User: My target is a bacterial bifunctional deaminase-reductase C-terminal domain-containing protein.

Target sequence: MGKVLVYIASSLDGFIARRDDDISWLDKFSGDSVDYGYTEFMKNVGNAIMGARTYEQSLLHPERLLTSVKNYIITRRVLKTIPGIDTVFWHDSLSDLVATIKKESDLDIFIVGGGQIISRFIDEGLVDEVRQFIVPVILHDGIPLYSQLTREISLDLIDTVKYQTGIVELRYSLNNEQHQ

Starting minibinder: MSYKEKAEEAFREVKKEYEAKGFKLTIEYSKQIPNGNSIIFYYVVKMEDDRHLFWAEVSEDGVKSELIEVQRR

A model of the two together, with the target as the first chain:
């Protein structure tokens, strides 16, 4: 059975981007020798979900486009689509979206971002696991990963990995049935 | 012409159009991917302080292309 997964980098102080969507602070941690398990992660992903802001950023950074999966963009806005990228716009309930995908696929669902979309999925109890890569930088300001949650959510540690780049990977499962 | 040359020609036509209006267009990034019997070319284009995506899909049947204004800053 496919899982609903978050896979994302954040600063130590919890930001995923600068206020203007800039992520250049990640560049020095990229390299040919370390892919942080991304290739293996994507092997089992059949569907991706993202917000409009994340989608628009991927249009300006085509190396980020997910060409092997069906992409659901959470928005009421009318946005352009491009060839080569399987895109569906969604503005109904998020639980219905997950249920719809699971009826048609046993592959994993990747919640790409941004922070508001990830937070909504978490708050609704729809996320099974979070893989968060803590980047050794304090940004002091930016777009938060977690925001506008309405409850406390218990986590169980699955794994942690220390990378020679100074990045620490944290892998947690979310206990969605014991929310406070 | 090769598929790449056809995509470049399509971009040059858009570039001419905007340069006639006083804009300067420069390519900051390019990527291509196969798509069945076609090749899709993505160009990230800088125009003044804004960036846009130009795409061209090239096949034996011709060229489709579009300059997409993404979010302004």
């Amino acid at each position: 059975m496919g899982k609903v997964l978050v896979y994302i980098a954040s600063s130590l102080d919890g930001f995923i981007a600068r206020r203007d969507d800039d992520i250049s602070w990640l560049d020095k941690f990229s390299g040919d020798s370390v892919d942080y398990g991304y290739t293996e992660f994507m092997k089992n992903v059949g569907n991706a979900i993202m917000g409009a802001r994340t989608y628009e950023q991927s249009l300006l950074h085509p190396e980020r486009l997910l060409t092997s999966v069906k992409n659901y963009i959470i928005t009421r806005r009318v946005l352009k689509t491009i060839p080569g990228i399987d895109t569906v716009f969604w503005h109904d309930s998020l639980s219905d979206l997950v249920a719809t995908i699971k009826k048609e696929s046993d592959l994993d669902i990747f919640i790409v971002g941004g922070g508001q979309i990830i937070s909504r999925f978490i708050d609704e109890g729809l996320v099974d696991e979070v893989r968060q890569f803590i980047v050794p930088v304090i940004l002091h300001d930016g777009i938060p990963l977690y925001s506008q949650l309405t409850r406390e959510i218990s986590l169980d540690l699955i794994d942690t990995v220390k990378y020679q780049t100074g990045i620490v990977e944290l892998r947690y499962s979310l206990n969605n049935e014991q929310h406070q | 012409m090769s598929y790449k040359e056809k995509a470049e020609e399509a971009f040059r036509e858009v570039k001419k159009e905007y340069e006639a209006k006083g804009f300067k267009l420069t390519i900051e990034y390019s990527k291509q991917i196969p798509n069945g019997n076609s090749i899709i070319f993505y160009y990230v284009v800088k125009m003044e302080d804004d960036r846009h995506l130009f795409w061209a899909e090239v096949s034996e049947d011709g060229v489709k292309s579009e300059l997409i204004e993404v979010q302004r800053r």

What is the site like?

Expert: It centres on two target stretches: Glu56 to Thr67, which includes Leu60, Pro62 and Glu63, and a loop from Lys80 to Ile85. The binder meets them mainly with side chains from its strands. All structures and binding outcomes here are computed predictions, not measurements.

User: Is the binder edit Ser30 to Gly expected to keep, gain or lose binding?

Expert: It is likely to gain binding, and this design becomes the parent, the best so far on which later edits build. Neither residue at this first-strand position has a steady target contact, but binder Ile33 now rests against target Thr67. Glycine's flexibility may let the strand adjust.

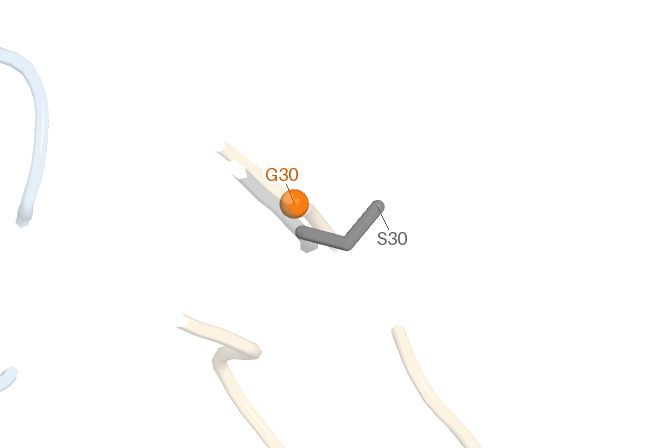
Ser30 to Gly, with no target residue near enough to draw; close-ups show old side chains in gray, new ones in orange and target residues in blue. Throughout, dashed lines are the polar contacts of just the one model drawn; some don't hold up in repeat predictions, and the text doesn't count them.

User: Should I expect Val44 to Ile to change binding?

Expert: Yes, the prediction is worse, so valine stays. Both second-strand residues touch target Leu60 and Pro62. The contacts don't explain the loss, though the extra carbon may crowd the fit.

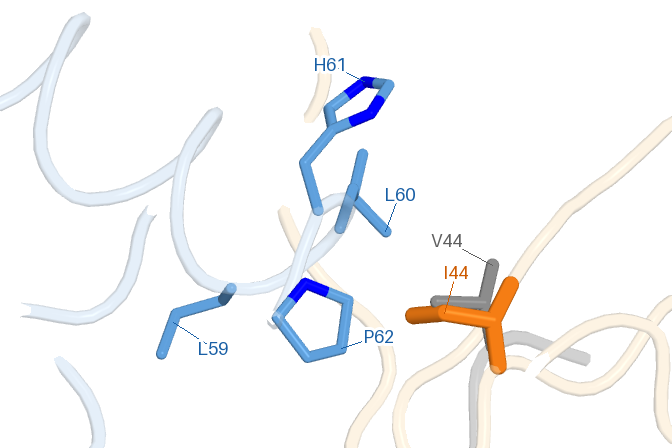
Val44 to Ile, with target Leu59, Leu60, His61 and Pro62.

User: Tell me if Glu57 to Leu compromises binding.

Expert: No, predicted binding is about the same, and the parent stays. On the third strand, glutamate only grazes target Pro83, and leucine finds no steady partner.

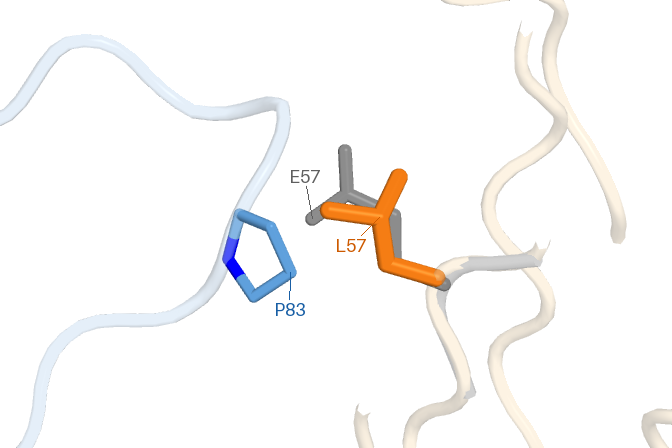
Glu57 to Leu, with target Pro83.

User: Does Tyr29 to Val hold the target more firmly than the parent does?

Expert: No, far less firmly by prediction, so it is dropped. The first-strand tyrosine lies against target Pro62. With valine, the binder cannot be placed reliably, leaving no new contacts to interpret.

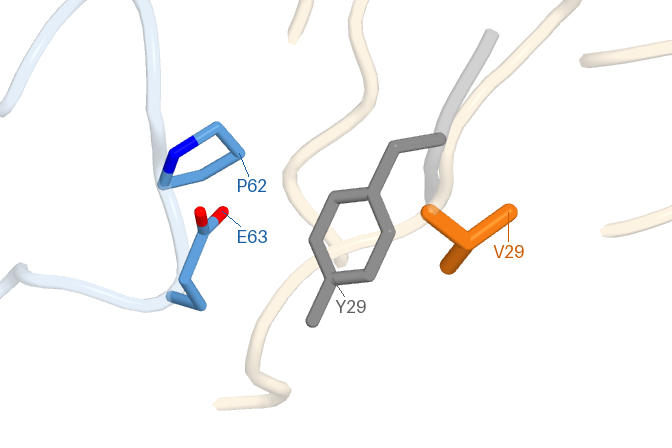
Tyr29 to Val, with target Pro62 and Glu63.

User: Would Tyr42 to Phe keep, gain or lose binding?

Expert: It is likely to lose a great deal, so tyrosine stays. The second-strand ring still meets target Pro62, Leu65 and Ile82, but without the hydroxyl it cannot hydrogen-bond to the backbone of target Pro83. Binder Lys31 also loses its bond to the backbone of target Pro62. The hydroxyl probably helps anchor the pose.

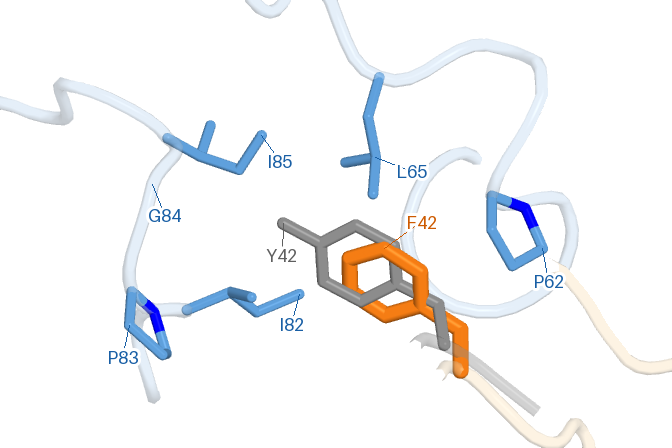
Tyr42 to Phe, with target Pro62, Leu65 and Ile82 through Ile85.

User: Does Trp55 to Tyr leave binding intact, or change it?

Expert: Predicted binding changes greatly for the worse, and the edit is dropped. Either ring on the third strand contacts target Ile82 and Pro83, and binder Tyr29 even gains hydrogen bonds to target His61 and the Leu60 backbone. Tryptophan's broader ring may cover the nonpolar loop residues better.

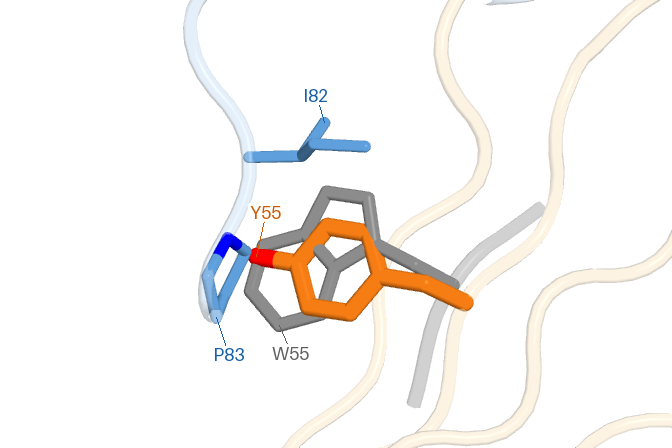
Trp55 to Tyr, with target Ile82 and Pro83.

User: Does Tyr29 to Phe compromise binding?

Expert: No, modelled binding holds about level, and the parent stays. Position 29 loses its steady contact with target Pro62. Binder Lys31 leaves that proline to touch target Glu63 and bond to the Leu65 backbone, while binder Tyr42 reaches target Ile85. These gains may offset the losses.

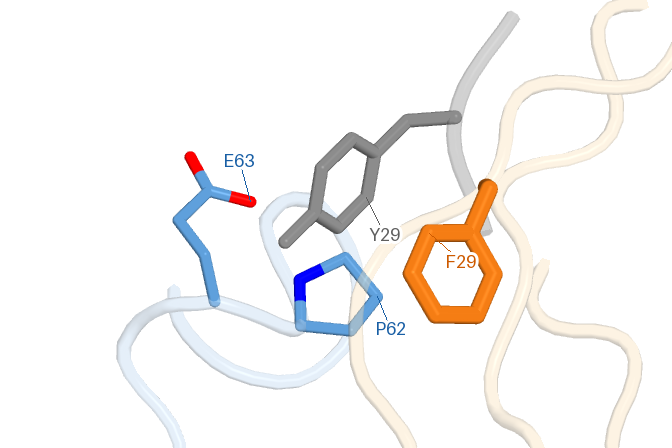
Tyr29 to Phe, with target Pro62 and Glu63.

User: Is the target bound more firmly with Ile40 to Leu?

Expert: No, about as firmly in the prediction, so isoleucine stays. Both isomers sit against target Pro83 from the second strand, and binder Arg51 picks up contact with target Leu60 without evident benefit.

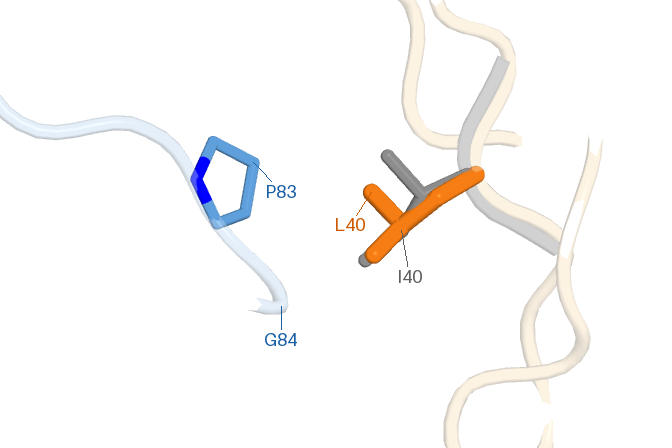
Ile40 to Leu, with target Pro83 and Gly84.

User: Is Tyr29 to Lys expected to keep, gain or lose binding?

Expert: It is likely to gain, and this design, which also carries Gly30, becomes the parent. In place of the ring's contact with target Pro62, lysine hydrogen-bonds to target His61 and the Leu60 backbone and forms a salt bridge with target Glu63. Binder Arg51 also meets target Leu60. A long, flexible chain ending in a positive charge seems well suited to these polar groups.

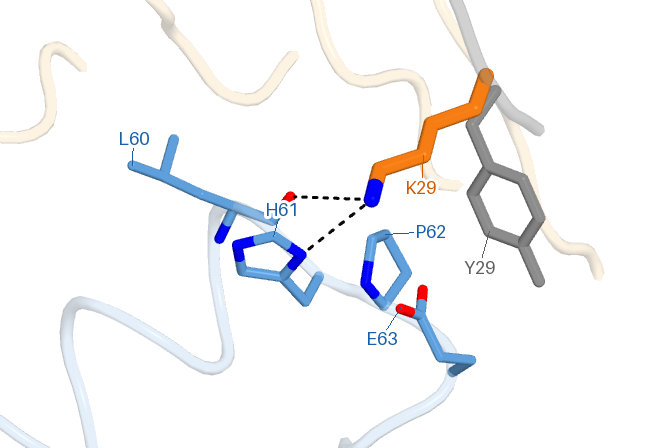
Tyr29 to Lys, with target Leu60, His61, Pro62 and Glu63.

User: Should I expect Arg51 to Val to leave binding intact, or change it?

Expert: Expect a change for the worse, so arginine stays. Both third-strand residues touch target Leu60. Arginine's long hydrocarbon stem may cover it better, but the contacts don't settle the cause.

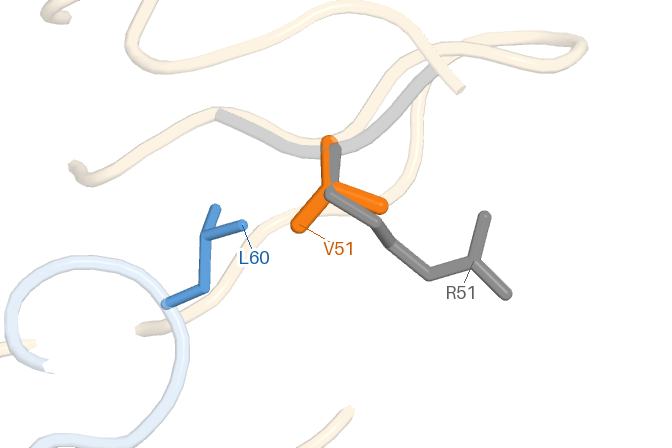
Arg51 to Val, with target Leu60.

User: Tell me if Ile40 to Met compromises binding.

Expert: Yes, predicted binding weakens, and the edit is dropped. Methionine still meets target Pro83, but binder Lys31 loses its hydrogen bond to the target Pro62 backbone. Since leucine is tolerated, a branched side chain may seat better than a more flexible one.

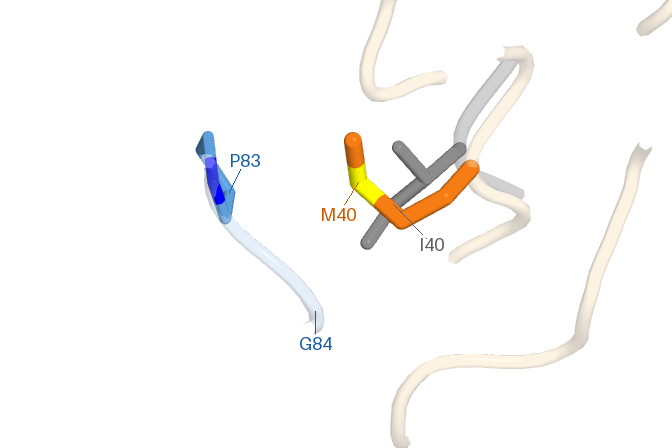
Ile40 to Met, with target Pro83 and Gly84.

User: Does Ile33 to Lys give a firmer hold than the parent's?

Expert: No, the computed hold is similar, so the parent stays. Both first-strand residues lean on target Thr67, suggesting that lysine's carbon chain can stand in for isoleucine.

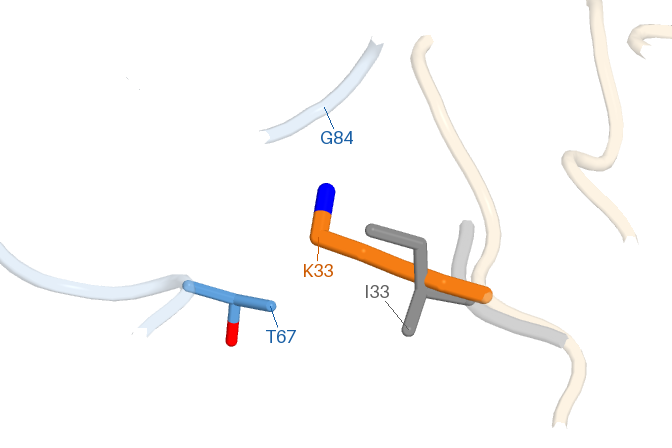
Ile33 to Lys, with target Thr67 and Gly84.

User: With Lys31 to His, is binding kept, gained or lost?

Expert: A gain is predicted, and His31 joins Lys29 and Gly30 in the new parent. This first-strand position gives up its hydrogen bond to the target Pro62 backbone, keeps touching that proline and adds contact with target Glu63. The compact ring's fit may outweigh the lost bond.

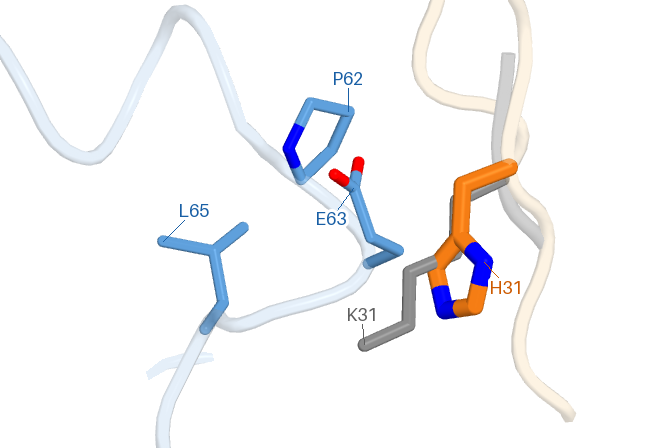
Lys31 to His, with target Pro62, Glu63 and Leu65.

User: Would Tyr42 to Trp change binding?

Expert: Yes, for the worse in the prediction, so tyrosine stays. Tryptophan keeps tyrosine's partners, including the bond to the target Pro83 backbone, and adds target Thr67, Gly84 and Ile85. Touching more need not mean fitting better, and the bulk may strain the interface.

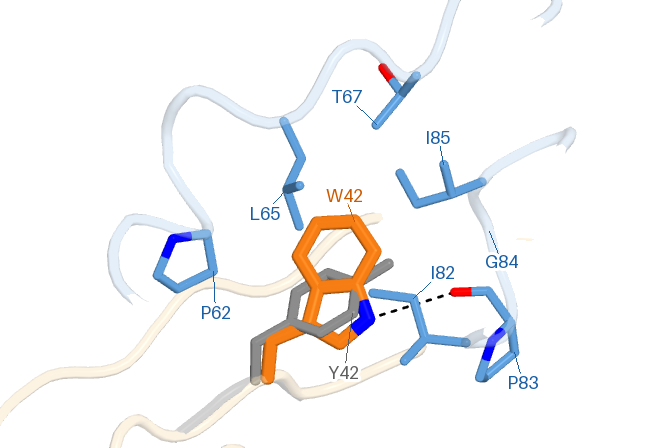
Tyr42 to Trp, with target Pro62, Leu65, Thr67 and Ile82 through Ile85.

User: Is binding compromised by Lys29 to Phe?

Expert: Yes, predicted binding falls sharply, so lysine stays. Phenylalanine has no steady contact, forfeiting the polar links to target Leu60, His61 and Glu63. Binder Val44 also leaves target Leu60, though binder Ile33 reaches target Gly84. Phenylalanine is tolerated in place of tyrosine earlier, so the cost here probably reflects how much lysine supplies.

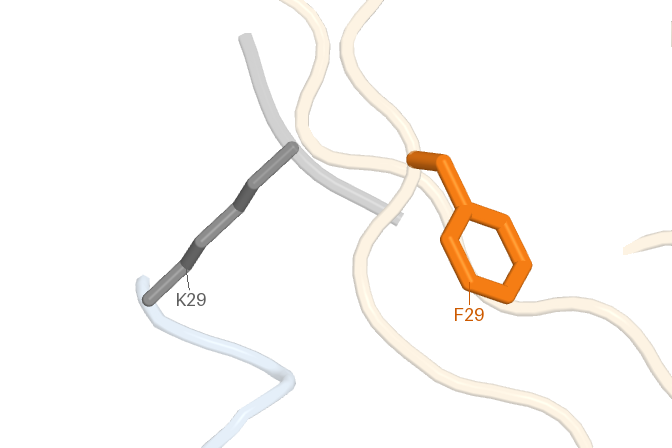
Lys29 to Phe, with the old binder laid onto the new pose and no target residue near enough to draw.

User: Does Glu57 to Lys leave the target more firmly bound?

Expert: No, it is modelled as about equally firm, and the parent stays. Both residues merely brush target Pro83, which may be why reversing the charge matters little.

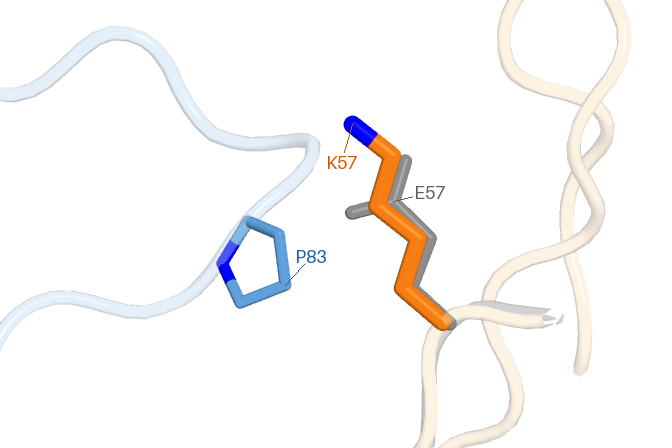
Glu57 to Lys, with target Pro83.

User: Is Gln71 to Arg expected to keep, gain or lose binding?

Expert: It is likely to keep it, and the parent stays. The loop glutamine skims target Glu56 and Gln57. Arginine instead lies near the like charge of target Arg77, with no clear penalty.

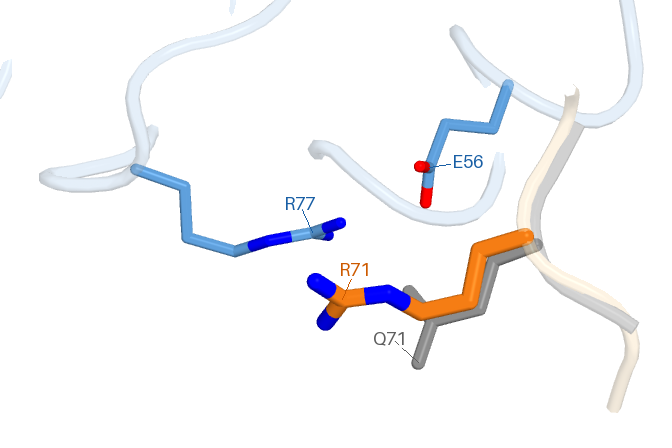
Gln71 to Arg, with target Glu56 and Arg77.

User: Which design is best overall?

Expert: The one combining Tyr29 to Lys, Ser30 to Gly and Lys31 to His. It is predicted to bind far better than the start, with a confidently modelled interface.

Final sequence: MSYKEKAEEAFREVKKEYEAKGFKLTIEKGHQIPNGNSIIFYYVVKMEDDRHLFWAEVSEDGVKSELIEVQRR

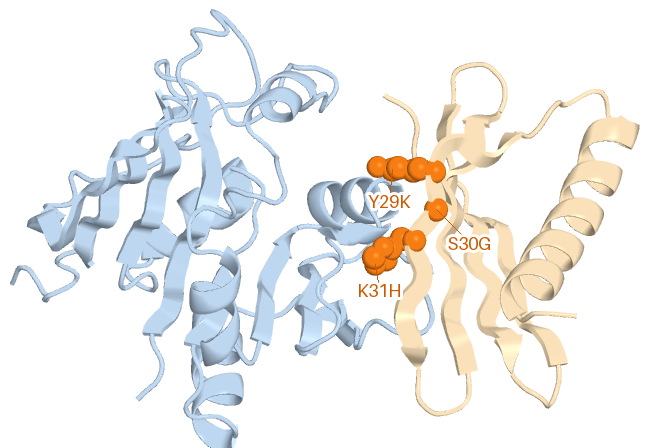
The final complex, with the target pale blue, the binder pale orange and side chains that differ from the start as orange spheres.

User: What does this target want from a binder?

Expert: The predictions favor a nonpolar core with well-placed polar groups. Binder Tyr42 spans both target stretches and bonds to the Pro83 backbone, while binder Trp55 lays a broad ring over target Ile82 and Pro83. On the first strand, they favor Lys29 for the polar groups of target Leu60, His61 and Glu63, followed by flexible Gly30 and compact His31.

Around these, the binder does best with small Val44, long Arg51 and branched isoleucine or leucine at 40. Its Leu53, Ile68 and Val70 add packing, and its Glu66 and Arg73 pair with target Lys80 and Asp21 respectively, though no edit tests these. Binder positions 33, 57 and 71 tolerate the edits tried.

For predicted binding, avoid above all removing the hydroxyl at 42, shrinking the ring at 55, or having valine or phenylalanine rather than lysine at 29. Extra bulk at 42 or 44, methionine at 40 and valine at 51 are also disfavored.